# Tuning a nanobody against a stress-response A/B barrel protein

The target is a stress-response A/B barrel domain-containing protein from Planctomycetia, possibly one domain of it: MRTLLAILAISGMLSMTASLRAEEPIIGHMVYFKLKDQSPAAKQKLVEACKKYLTDHEGTVFFAAGVLGESFDRPVNDREWDVALHLVFKNKAAHDKYAVAERHLKFIDENKANWEKVRVFDSEIAPTK

The starting binder is a 124-residue nanobody: QVQLVESGGGLVQAGGSLTLSCVASGRTSSIYGMGWFRQAPGKEREFVAAIDFLTDRTNYADSVKGRFTISRDDAKNTVYLQMNSLKPEETAVYYCAADRVLLNWRDESTYKYWGQGTQVTVSS

Predicted structure:
Amino acid sequence: MRTLLAILAISGMLSMTASLRAEEPIIGHMVYFKLKDQSPAAKQKLVEACKKYLTDHEGTVFFAAGVLGESFDRPVNDREWDVALHLVFKNKAAHDKYAVAERHLKFIDENKANWEKVRVFDSEIAPTK
Amino acid sequence: QVQLVESGGGLVQAGGSLTLSCVASGRTSSIYGMGWFRQAPGKEREFVAAIDFLTDRTNYADSVKGRFTISRDDAKNTVYLQMNSLKPEETAVYYCAADRVLLNWRDESTYKYWGQGTQVTVSS
Repeated sequence: MRTLLAILAISGMLSMTASLRAEEPIIGHMVYFKLKDQSPAAKQKLVEACKKYLTDHEGTVFFAAGVLGESFDRPVNDREWDVALHLVFKNKAAHDKYAVAERHLKFIDENKANWEKVRVFDSEIAPTK
Repeated sequence: QVQLVESGGGLVQAGGSLTLSCVASGRTSSIYGMGWFRQAPGKEREFVAAIDFLTDRTNYADSVKGRFTISRDDAKNTVYLQMNSLKPEETAVYYCAADRVLLNWRDESTYKYWGQGTQVTVSS
């Protein structure tokens, strides 16, 4: 499909250059959980659940999970959360496949009872070169 | 595996109010969002409102924003659509829809489960 579209475009608009079968953007998926039970044990349990269920999904470029860094207390710091999940996917299709994956849904089912608030920030990551 | 049943439709005068309900049954713990769509005679089905269960964020069609409110009662597996200041052109069959993940909450093709619809008629 994209190759055919590129060829069609070339007959009318050159080239978008042949290399313009441009890669879909890399997706940053940054999630911040505010917990009802904010004990260190509950925070650790959610971090471990992130590692158990949310690693190794196809198309994942980066995974990290952790707790609020308590030593960071600058006025610009948003501190209204307990656990952070940082995922990067190679494209939107990989993100969407992760979102509906059974392991991801099981993570939600097992842990959502302790979530007071969930904020999700998805970005199209600009290439560095 | 999930059934959705709408209720609360009926006849209402222009400027009036109506509350629609959608009750989910079956494997409802895997539903993370629900929405409302409507289809007027001779028109395509269109998005009305949706709510995400993980964040409680809501989204509304521009034509209903400020007049309609979507809400949920998790204890009853029920989603509500409060419709105020109804207009005759809002006469339609209203459908409840749900999915395990709302990848695009305005796009009907992303919703897996659908109710049978409830008729709302707004008399001028």

Numbering runs sequentially along each chain, not by an antibody scheme. The target site is mostly helical, mixing nonpolar A99, V100, L105 and I108 with D96, E102, H104, D109 and K112, alongside W115 in a loop and V118 in a strand. All structures and binding effects here are computed and would need experiments to confirm them.

Every replacement is in the binder, and each variant is compared with the current lead, initially the starting nanobody.

## CDR3 and CDR1 along the helical face

Q: What does V101->Y in CDR3 do?

A: Predicted affinity rises, and this variant becomes the current lead. Valine rests on target A99 and V100, whereas tyrosine gives up V100 and spans A99, H104, L105 and I108. Its ring probably buries more nonpolar surface. Binder R100 also gains a salt bridge to target D109, while binder Y32 leaves target L105.

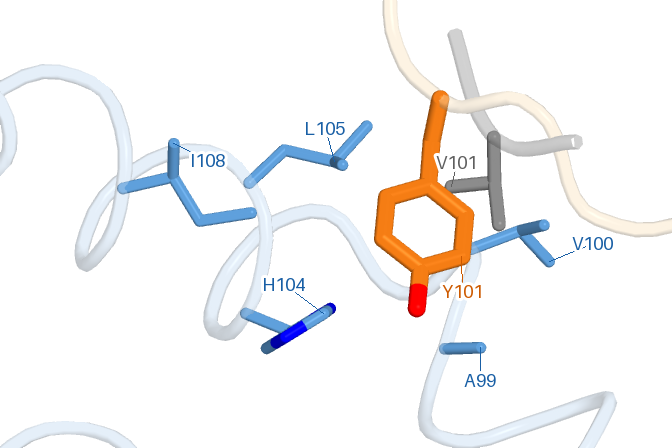
V101->Y beside target A99, V100, H104, L105 and I108, with the old side chain gray, the new one orange and target residues blue. The close-ups each come from a single predicted structure, whose polar contacts are dashed; the text follows the consensus of the predictions, so the two can differ.

Q: How does S30->R in CDR1 fare?

A: It ranks about the same and is not kept. Serine only grazes target D109, while arginine lies against it and forms a salt bridge. The cost of desolvating and ordering a long charged side chain may cancel the gain.

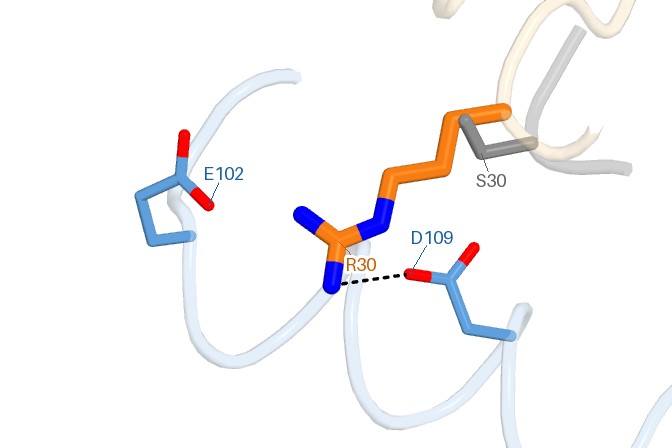
S30->R with target E102 and D109.

Q: What follows from Y101->E in CDR3?

A: The variant ranks lower. Glutamate contacts target A99 and V100 but loses H104, L105 and I108. A carboxylate seems a poor substitute for a ring on this largely nonpolar patch.

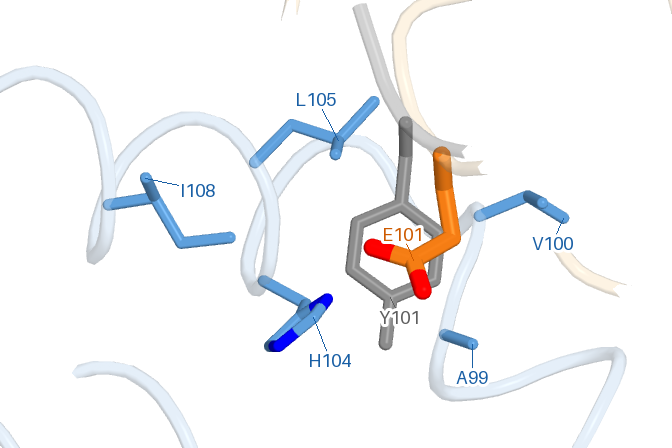
Y101->E with target A99, V100, H104, L105 and I108.

## CDR2 and CDR1 around the strand and helix

Q: What is the effect of T55->I in CDR2?

A: It is predicted to be tolerated, but the current lead stays. Both side chains merely brush target V118, so the extra hydrophobicity apparently finds little to bury. Binder Y32 loses its hydrogen bond to the backbone of target D109.

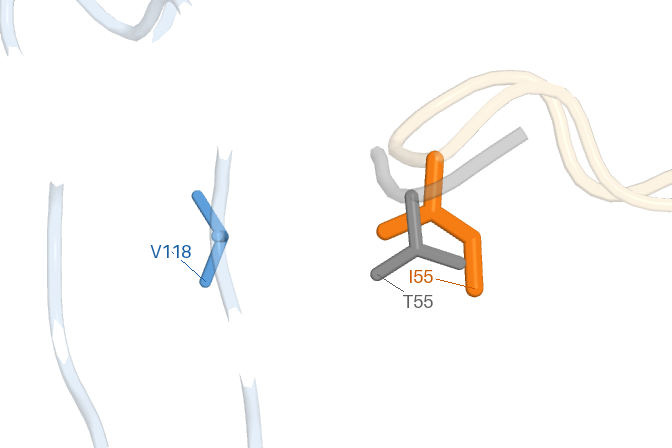
T55->I with target V118.

Q: And Y32->R in CDR1?

A: This is a far poorer predicted binder. Tyrosine lies against target I108, D109 and K112 and hydrogen bonds to D109, including its backbone. Arginine yields no reliable bound arrangement, so its contacts are unknown, but the ring likely supplies a fit that a flexible cation cannot.

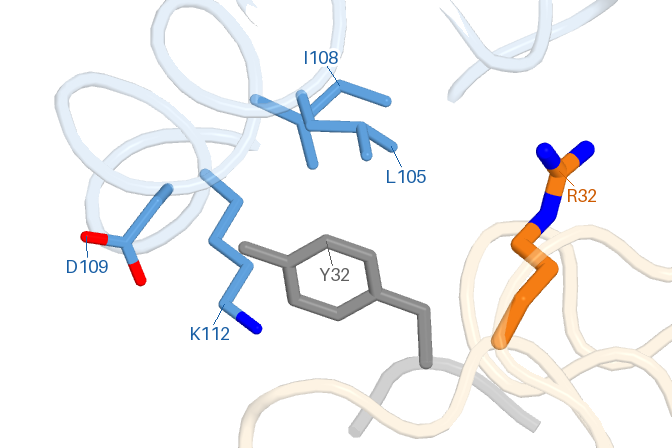
Y32->R with target L105, I108, D109 and K112.

## CDR3 on the helical face

Q: Where does L103->R rank?

A: Lower than the current lead. Leucine sits against target D96 and V100. Arginine keeps only V100 and forms no salt bridge with D96, so an opposite charge nearby is evidently no guarantee of pairing. Binder Y32 also loses its bond to the target D109 backbone.

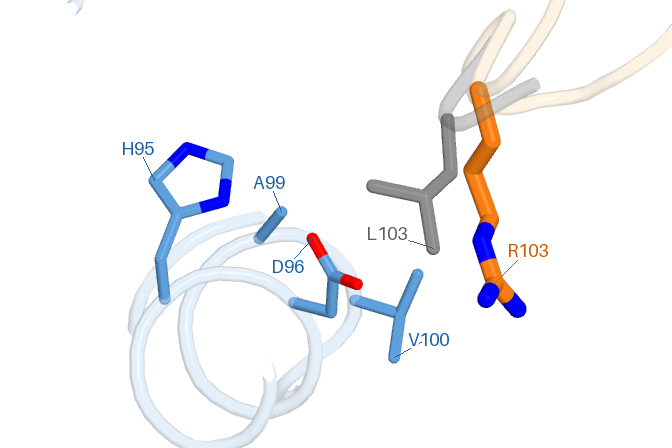
L103->R with target H95, D96, A99 and V100.

Q: What happens with R100->Q?

A: Predicted affinity falls. Arginine forms salt bridges with target E102 and D109 while resting on L105, and neutral glutamine retains only the L105 contact. The lost charge pairing is a likely cause, though binder Y32 also loses a hydrogen bond to target D109, and binder Y101 slips off L105.

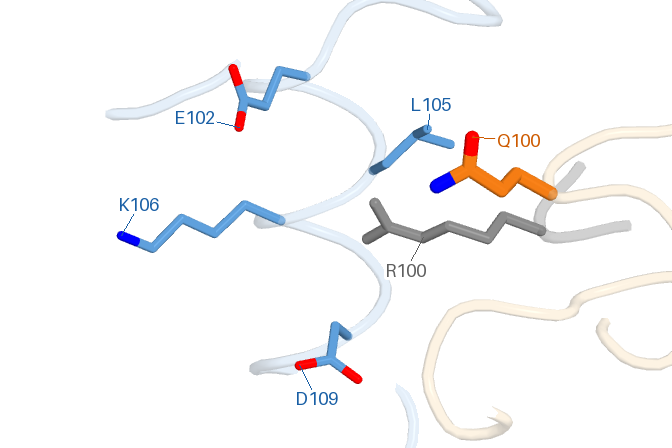
R100->Q with target E102, L105, K106 and D109.

Q: How about R100->Y?

A: It is expected to be a much weaker binder. No dependable complex emerges, leaving the new contacts unknown. Tyrosine could in principle cover target L105, but it cannot reproduce arginine's salt bridges to E102 and D109.

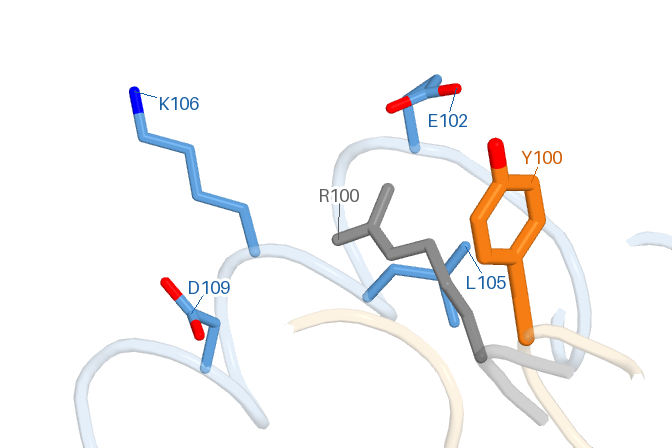
R100->Y with target E102, L105, K106 and D109.

Q: What comes of Y101->F?

A: The variant ranks lower. Phenylalanine still meets target A99, H104 and I108 but loses L105. Tyrosine's hydroxyl may add reach or help seat the ring, although no hydrogen bond from it is seen.

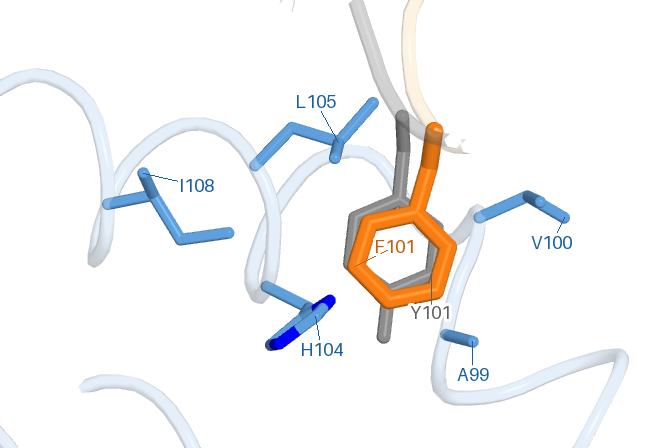
Y101->F with target A99, V100, H104, L105 and I108.

## The CDR1 loop

Q: How does S29->P compare?

A: It is a better predicted binder and becomes the current lead. Serine has only a glancing contact with target K112, and proline has no lasting contact at all. Binder L54 now meets K112, framework R72 comes near that like charge, and binder Y32 loses its bond to the target D109 backbone. These shifts do not clearly explain the gain; proline may stiffen the loop in a useful shape.

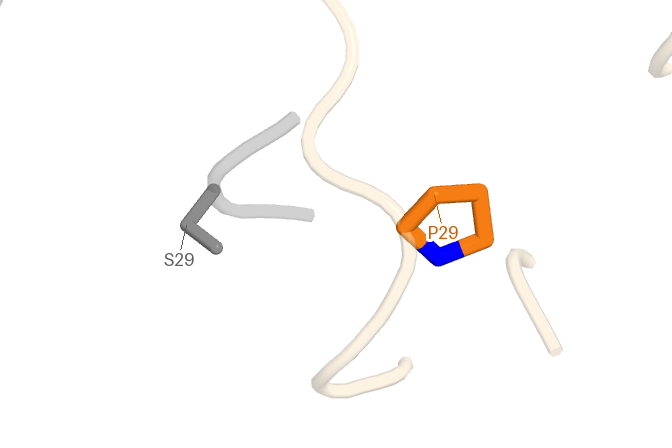
S29->P, with the old binder laid onto the new pose and no target residue close enough to draw.

Q: What does Y32->W do?

A: Predicted affinity falls. Like tyrosine, tryptophan lies against target I108 and K112 and hydrogen bonds to D109. The contacts therefore leave the drop unexplained, though the larger ring may fit less comfortably.

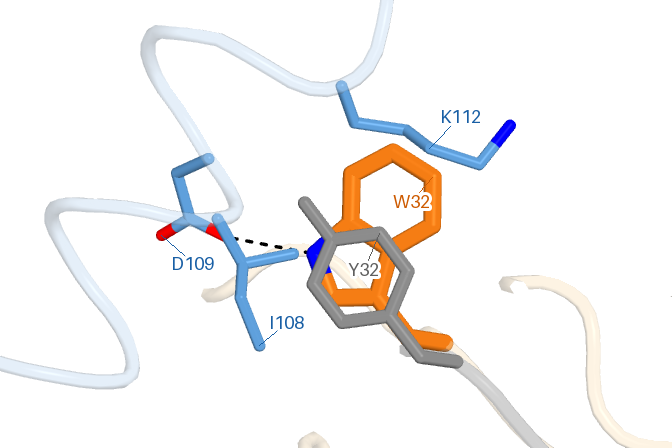
Y32->W with target I108, D109 and K112.

## CDR3 and its helical partners

Q: How does Y101->R turn out?

A: It is predicted to be damaging. Arginine only skims target A99, H104, L105 and I108, all of which tyrosine covers. Length alone apparently cannot replace a broad ring here.

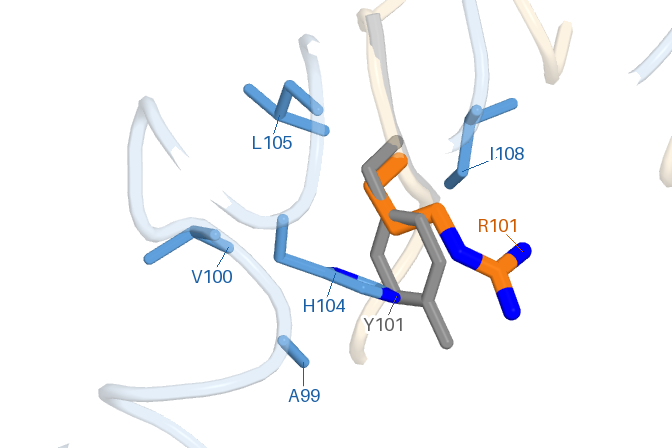
Y101->R with target A99, V100, H104, L105 and I108.

Q: What is the result of R100->K?

A: The variant ranks far lower. Lysine keeps the positive charge and the contact with target L105, yet the salt bridges to E102 and D109 vanish. Arginine's wide guanidinium group probably spans these acids in a way lysine's single amine cannot.

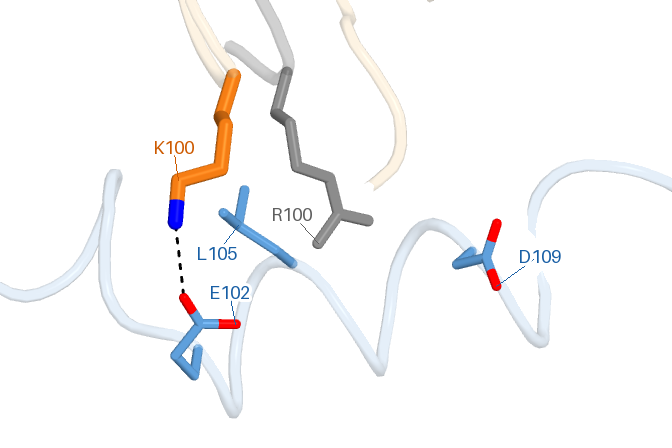
R100->K with target E102, L105 and D109.

Q: And L103->W?

A: Predicted affinity falls sharply. Leucine nestles against target D96 and V100, but with tryptophan the binder cannot be placed reliably. The bulky indole may be too large for this spot.

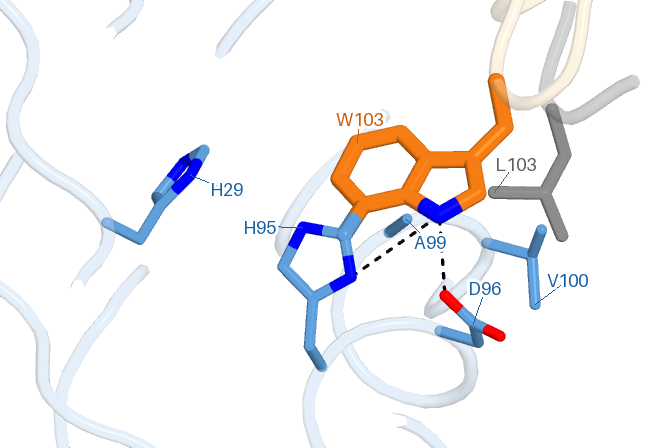
L103->W with target H29, H95, D96, A99 and V100.

## The three CDRs across the site

Q: What does S30->G in CDR1 bring?

A: It ranks level with the current lead and is set aside. Glycine, like serine, makes only marginal contact with target D109, suggesting that the serine hydroxyl contributes little.

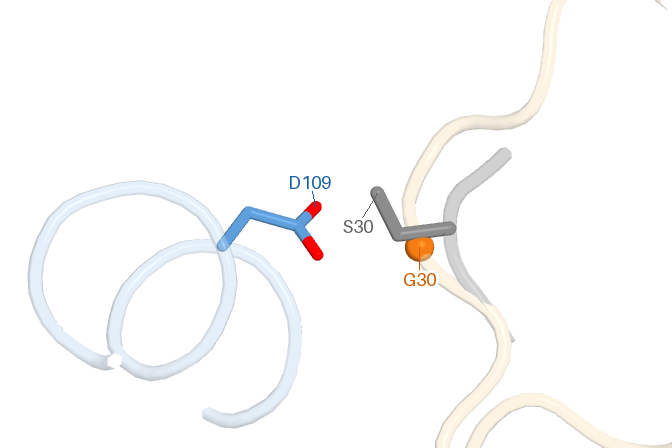
S30->G with target D109.

Q: How does L54->I in CDR2 fare?

A: It is expected to be a stronger binder and becomes the current lead. Leucine leans on target I108 and K112, whereas isoleucine settles against V118 in the strand. With size and hydrophobicity essentially unchanged, the earlier branch in the side chain probably gives a better fit.

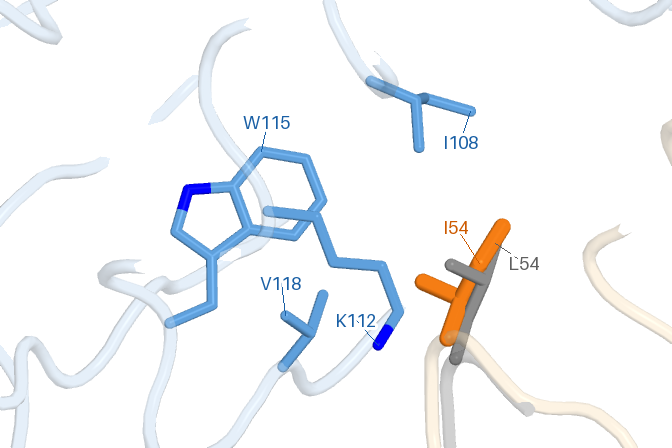
L54->I with target I108, K112, W115 and V118.

Q: What happens with Y101->P in CDR3?

A: This is a far poorer predicted binder. Proline keeps target L105 but abandons A99, H104 and I108, and may also distort the loop. Binder L103 loses target D96, and new contacts from binder I54 to target I108 and K112 do not compensate.

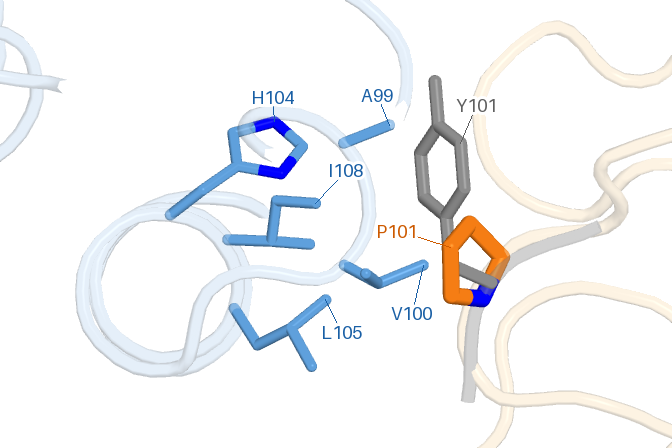
Y101->P with target A99, V100, H104, L105 and I108.

Q: Where does S30->T in CDR1 rank?

A: About the same, so the current lead stands. Threonine stays on the fringe of target D109, as serine does, and binder Y32 regains its hydrogen bond to the D109 backbone without evident benefit.

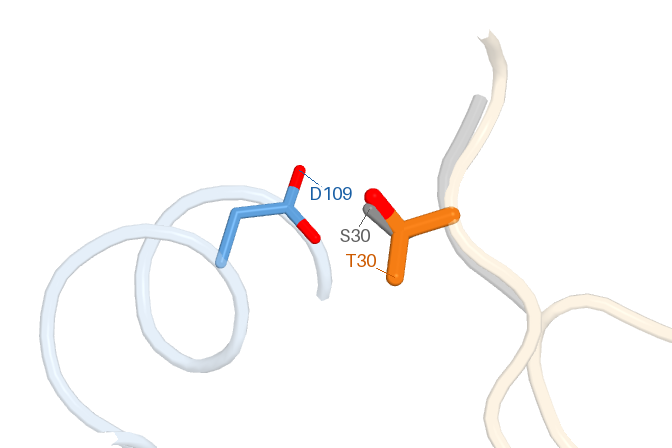
S30->T with target D109.

## What this target wants from a binder

The best design carries V101->Y, S29->P and L54->I, ranks far higher than the start and has a confidently predicted interface: QVQLVESGGGLVQAGGSLTLSCVASGRTPSIYGMGWFRQAPGKEREFVAAIDFITDRTNYADSVKGRFTISRDDAKNTVYLQMNSLKPEETAVYYCAADRYLLNWRDESTYKYWGQGTQVTVSS

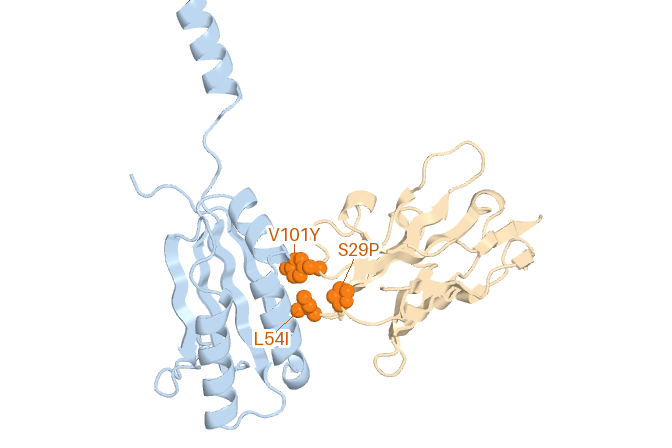
The whole final complex, with the target pale blue, the binder pale orange and side chains that differ from the start as orange spheres.

The predictions favor an interface carried by CDR3 and binder Y32. Binder position 100 needs arginine to pair with target E102 and D109 across L105. Position 101 does best with tyrosine covering target A99, H104, L105 and I108, and position 103 with a medium-sized nonpolar leucine against target D96 and V100. At binder position 32, tyrosine combines packing on target I108 and K112 with a hydrogen bond to D109.

In CDR2, the predictions prefer a beta-branched isoleucine at 54, which joins binder T55 on target V118, while the backbone of binder F53 hydrogen bonds to target K112. Proline is favored at binder position 29, probably for loop shape. Positions 30 and 55 are indifferent to the replacements tried.

The predictions argue against charged side chains at binder positions 32, 101 and 103, tryptophan at 32 or 103, and proline at 101. Even the conservative R100->K and Y101->F lower predicted affinity, so exact shape appears to matter as much as chemical class.